A binder for this metallopeptidase family protein from Rhodobacterales has to cover a stretch of helices and loops where greasy side chains lie among charged ones and exposed backbone. The chemical problem is to bury nonpolar surface without crowding it or leaving a polar group without a partner.

Target sequence: MRHDDAHFERIARETVEAFPPALLKAAREVSLRVAEWPTPEMMADLDIRDPRDLTGLYEGTPLPEKSFSDPAPWPDTVWLFRQPILAEWRERPGQSLDELIAHVTVHEFAHHFGWSDEEIGRIAPWWE

Starting nanobody (VHH): EVQLVESGGGLVQAGGSLRLSCVASGINYNLLFMAWYRQPPGNERDWVATIQRDLLEYADSVKGRFTVSRDNAKNTLYLQMNSLEPEDTATYYCWDFLLLIWGQGTLVTVSS

Residues are numbered sequentially along each chain, not by an antibody scheme. All structures and effects on binding are computed, not measured. Each trial edits the binder and is compared with the parent sequence, the best design up to that point.

## Trial 1: A35L, L98V, L100I

Binder A35 grazes target P20. In CDR3, L98 rests on target W115 and I123, and L100 on target T15, A102, H103 and V106. Modeling suggests that with A35L, L98V and L100I the binder loses much of its affinity. No reliable pose emerges. Added bulk or branching near the backbone may disturb the fit, but the edits cannot be separated.

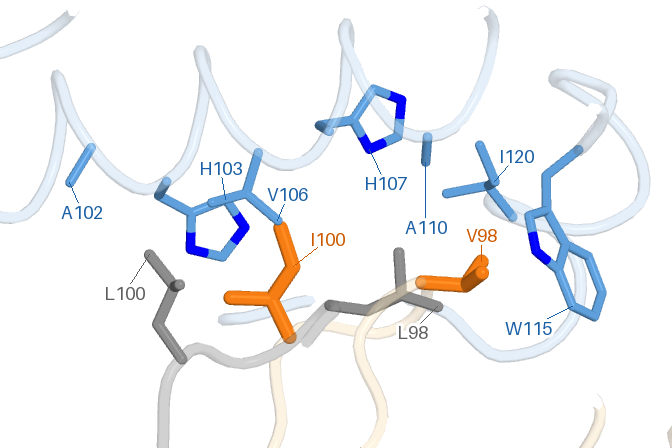
L98V and L100I near target H103, V106 and W115, with old side chains gray, new ones orange and target residues blue. Dashes in these pictures mark polar contacts in a single prediction; the text counts only contacts that most of the models share.

## Trial 2: L99D

L99D replaces a CDR3 leucine lying against target A124. This variant is predicted to bind far more loosely. Its placement is uncertain, plausibly because a carboxylate is costly to desolvate beside a methyl group.

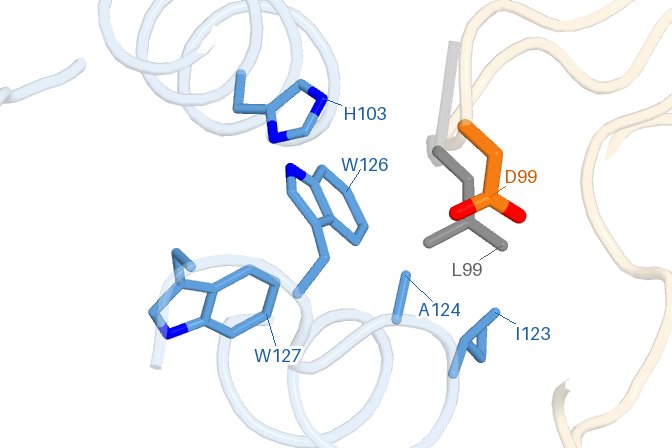
L99D near target I123, A124 and W126.

## Trial 3: R53G, E57D, L100I

In CDR2, R53 hydrogen-bonds to the backbone of target G114, leans on W115 and forms a salt bridge with E119. Binder E57 brushes target A22, while L100 covers the patch around target V106. Edited by R53G, E57D and L100I, the binder is expected to bind far less strongly. It finds no dependable pose. Glycine forfeits the arginine's side-chain interactions, although any of the edits could contribute.

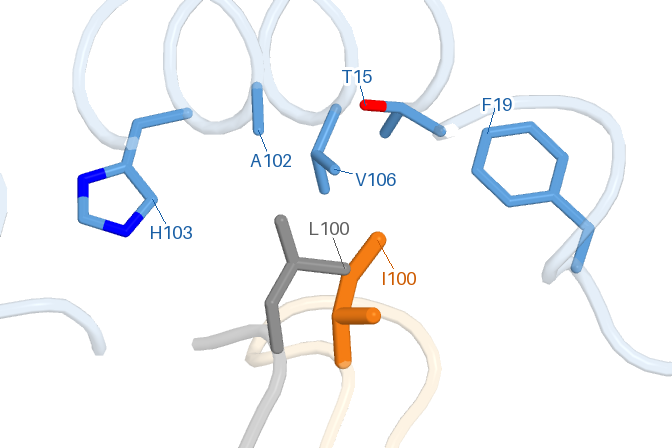
L100I near target T15, A102, H103 and V106.

## Trial 4: L32W, F33Y, L99M

In CDR1, L32 meets target W115, and F33 meets target L23, F113 and W115. Binder L99 touches target A124. With L32W, F33Y and L99M, the model puts the variant far behind the parent sequence. The complex is poorly defined. Enlarging two neighbors could crowd target W115, though the methionine may also matter.

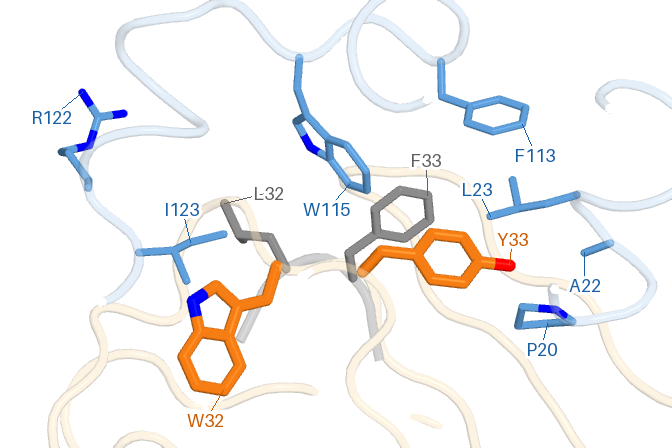
F33Y and L32W near target L23, F113 and W115.

## Trial 5: N28I

Binder N28, in CDR1, only skims target R122. Here N28I lowers predicted binding. The isoleucine makes no lasting target contact, while binder Y37 gains one with target P20. These contacts do not explain the loss.

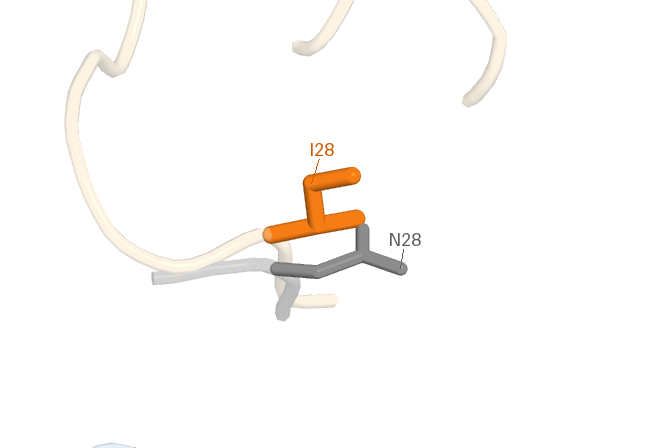
N28I, with no target residue close enough to be drawn.

## Trial 6: Q52M

Binder Q52, in CDR2, hydrogen-bonds to the backbone of target F113. The computed result of Q52M is much poorer binding. No convincing pose remains. Methionine cannot donate that hydrogen bond, which may matter in this parent sequence.

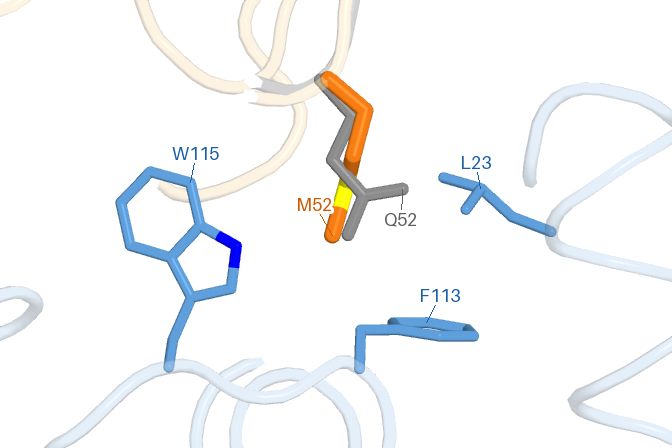
Q52M laid onto the earlier design's pose, near target L23, F113 and W115.

## Trial 7: L32V, L98Y, L100F

Binder L32 and L98 both touch target W115, L98 also reaches I123, and binder L100 lies by target H103 and V106. Modeling suggests that L32V, L98Y and L100F together cost a great deal of affinity. The binder has no settled position. A buried hydroxyl at 98 or excess bulk at 100 could be responsible, but neither is tested alone.

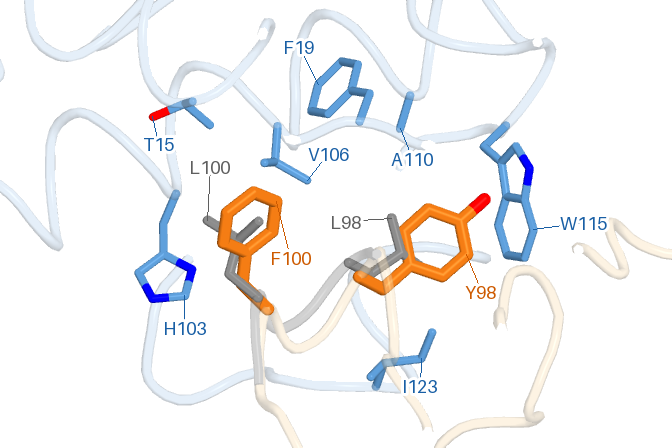
L100F and L98Y laid onto the earlier design's pose, near target H103, V106 and W115.

## Trial 8: F97Y

Binder F97, in CDR3, nestles among target F19, L23, V106, A110 and F113. With F97Y, the binder is predicted to hold the target far more loosely. The pose becomes unreliable. Only a hydroxyl has been added, and these nonpolar side chains probably offer it neither room nor a partner.

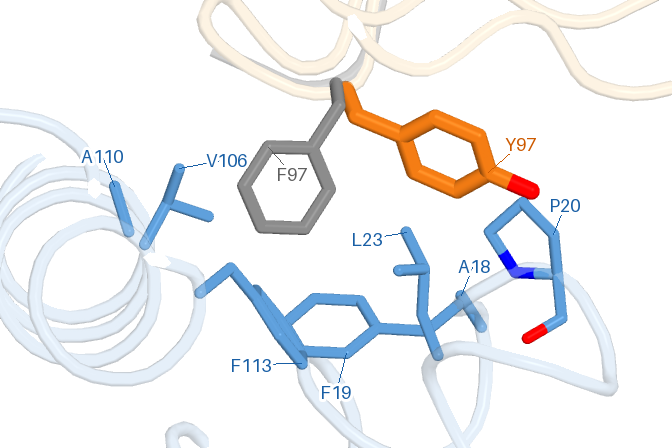
F97Y laid onto the earlier design's pose, near target F19, L23, V106 and F113.

## Trial 9: W95L

Binder W95, in CDR3, lies against target F19 and P20. Edited by W95L, the binder is expected to bind much less strongly. No clear arrangement is found. Proline rings stack well on aromatic faces, and leucine probably cannot replace the broad indole.

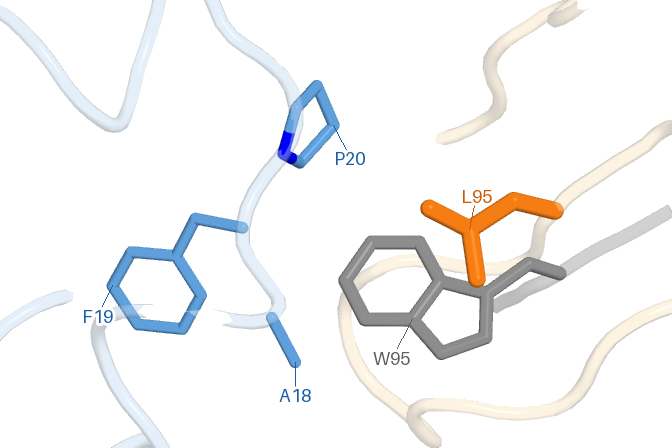
W95L near target A18, F19 and P20.

## Trial 10: L99F

L99F puts a ring where the binder's leucine touches target A124. In the prediction, it comes out far behind the parent sequence. The docking is again uncertain. Since aspartate also fares badly, this position seems sensitive to shape as well as polarity.

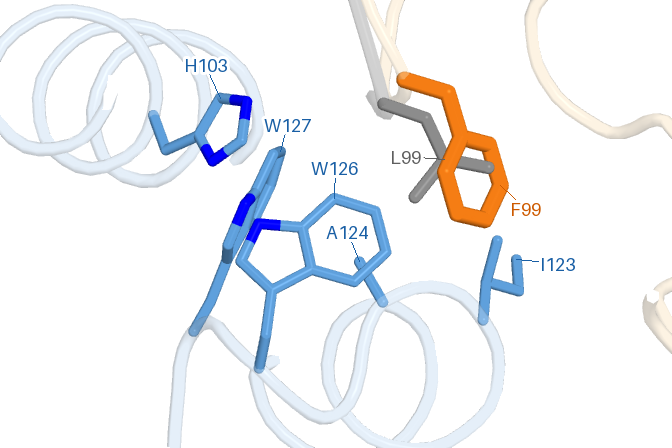
L99F near target H103, A124 and W126.

## Trial 11: F33L

F33L trims the CDR1 side chain that contacts target L23, F113 and W115. Here the edit keeps predicted binding about steady, and the parent sequence is retained. Leucine still reaches target L23 and W115 but not F113, and binder Q52 loses its bond to the F113 backbone. The ring at 33 appears dispensable.

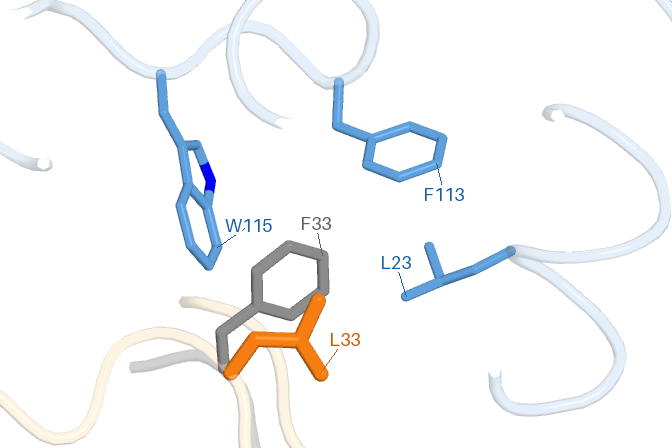
F33L near target L23, F113 and W115.

## Trial 12: L98I

L98I rearranges the binder side chain resting on target W115 and I123. The modeled consequence is far poorer binding. No trustworthy pose results. The two residues are isomers, so shape is the likely cause: isoleucine branches closer to the backbone, as does the valine in trial 1.

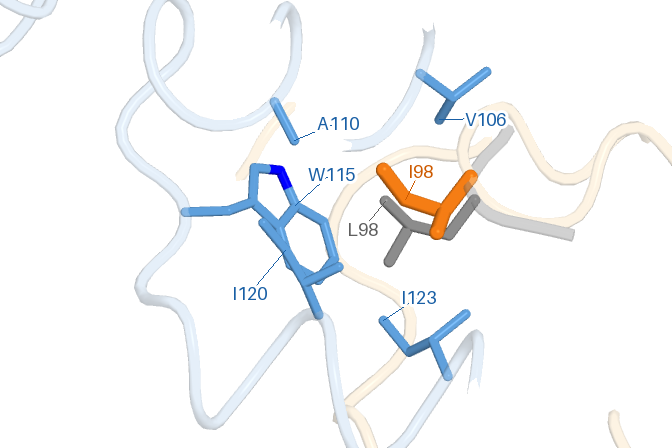
L98I near target A110, W115 and I123.

## Trial 13: E57D

E57D shortens a CDR2 side chain that just reaches target A22. Modeling suggests that the binder loses affinity. The pose is left in doubt, and so slight an original contact does not explain why.

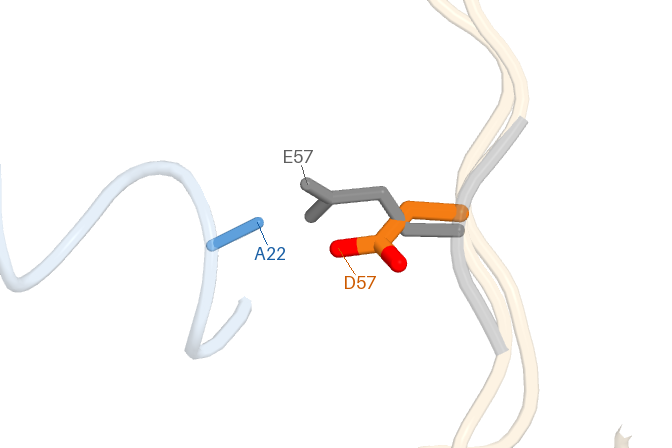
E57D near target A22.

## Trial 14: N28I, L32A, L98F

Binder N28 skims target R122, L32 touches target W115, and L98 touches target W115 and I123. With N28I, L32A and L98F, the binder is predicted to bind far more tightly. This becomes the parent sequence, with all three edits carried forward.

Binder F98 spans target A110, W115, I120 and I123, and A32 meets W115 and I123, while I28 has no lasting contact. Binder Q52 switches its hydrogen bond from the target F113 backbone to W115, and binder Y37 gains one to the target A18 backbone. Binder F97 loses contact with target L23, and L99 with target A124.

Shrinking residue 32 may make room for a ring at 98 that fills the hydrophobic hollow more completely. Neither edit is isolated, however, and N28I alone was unfavorable, so the credit belongs to the combination.

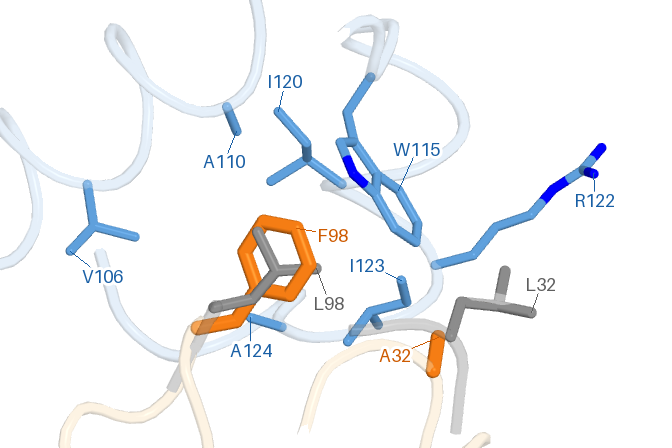
L98F and L32A near target A110, W115, I120 and I123.

## Trial 15: L100N

Binder L100 covers target T15, A102, H103 and V106. Edited by L100N, the binder is expected to bind less strongly. Asparagine only grazes target T15, A102 and V106. It is close to leucine in size, but its polar amide probably suits this largely nonpolar patch poorly.

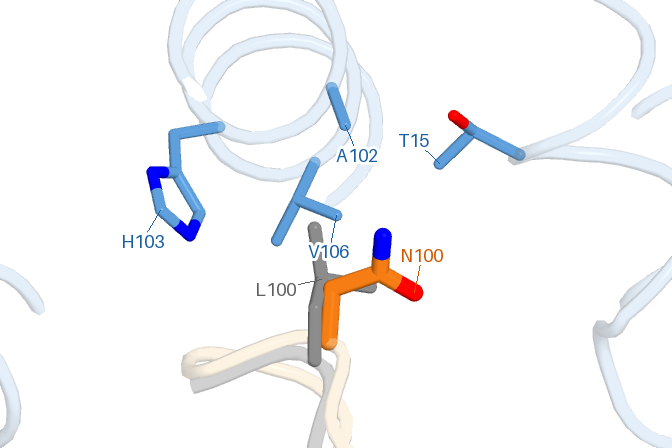
L100N near target T15, A102, H103 and V106.

## Trial 16: F33V

Binder F33 still contacts target L23, F113 and W115. In the model, F33V comes out ahead and becomes the parent sequence. Valine touches only target W115. Binder F97 regains target L23 and E57 settles against target A22, although Y37 loses its hydrogen bond. A smaller residue may let its neighbors seat better, consistent with the earlier tolerance of leucine.

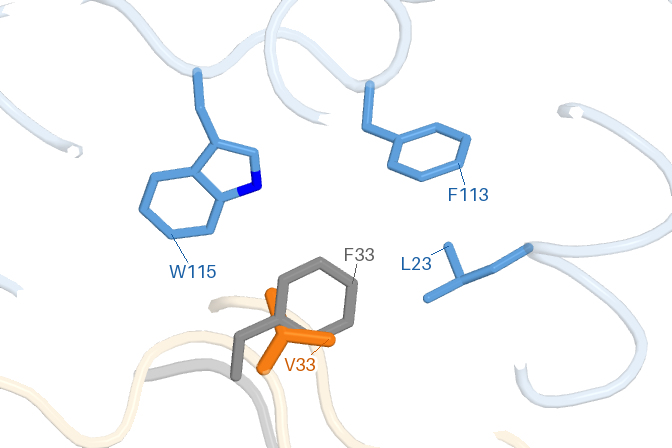
F33V near target L23, F113 and W115.

## Trial 17: N30E, Q52M, L99H

Binder N30, in CDR1, brushes target I123. Binder Q52 touches and hydrogen-bonds to target W115, and L99 rests on target A124. Here N30E, Q52M and L99H leave predicted binding about level, so none is carried forward.

Binder E30 grazes target R122, M52 contacts target L23 and W115, and H99 lies on target I123 and hydrogen-bonds to its backbone. Binder L31 gains a backbone hydrogen bond to target W115 and contact with E119, and I28 reaches target R122. However, binder A32 loses both its contacts, and R53 its bond to target G114. Gains and losses may cancel, and the cost of Q52M evidently depends on context.

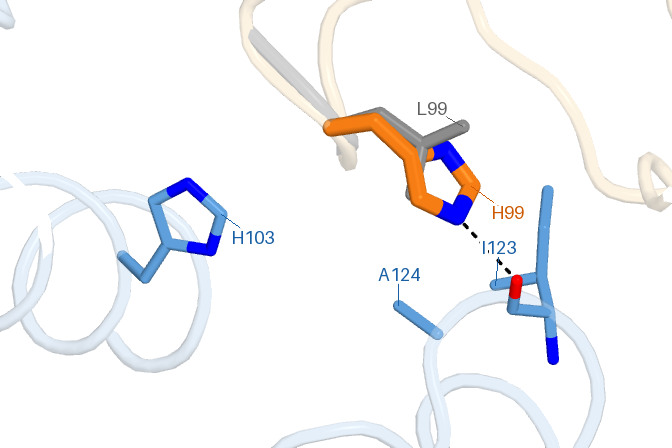
L99H near target H103, I123 and A124.

## What the target wants

The best design overall is that of trial 16. It carries N28I, L32A, F33V and L98F, has a confidently modeled interface, and is predicted to bind far better than the start.

Final sequence: EVQLVESGGGLVQAGGSLRLSCVASGIIYNLAVMAWYRQPPGNERDWVATIQRDLLEYADSVKGRFTVSRDNAKNTLYLQMNSLEPEDTATYYCWDFFLLIWGQGTLVTVSS

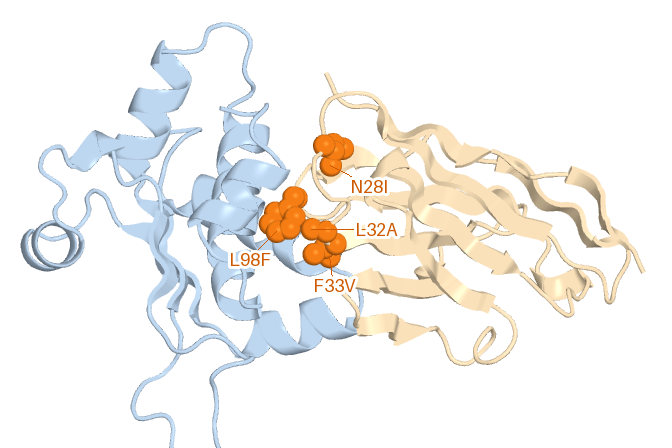
The final complex, with the target pale blue, the binder pale orange and side chains that differ from the start as orange spheres.

The predictions favor a hydrophobic CDR3 with closely matched shapes. Binder W95 covers target P20, F97 sits among target F19, L23, V106 and F113, and F98 lies against target A110, W115, I120 and I123. Leucines suit position 99, beside target A124, and position 100, beside target A102, H103 and V106.

Around target W115, they favor small nonpolar residues at binder positions 32 and 33, in company with F98. The polar contacts come from binder Q52, bonded to target W115, and R53, which engages target G114 and E119, though R53 is never edited alone.

They disfavor a hydroxyl on the ring at 97, leucine at 95, isoleucine at 98, aspartate or phenylalanine at 99, asparagine at 100 and aspartate at 57. Most of these were tried only in the starting design, and an edit's effect can change with the residues around it.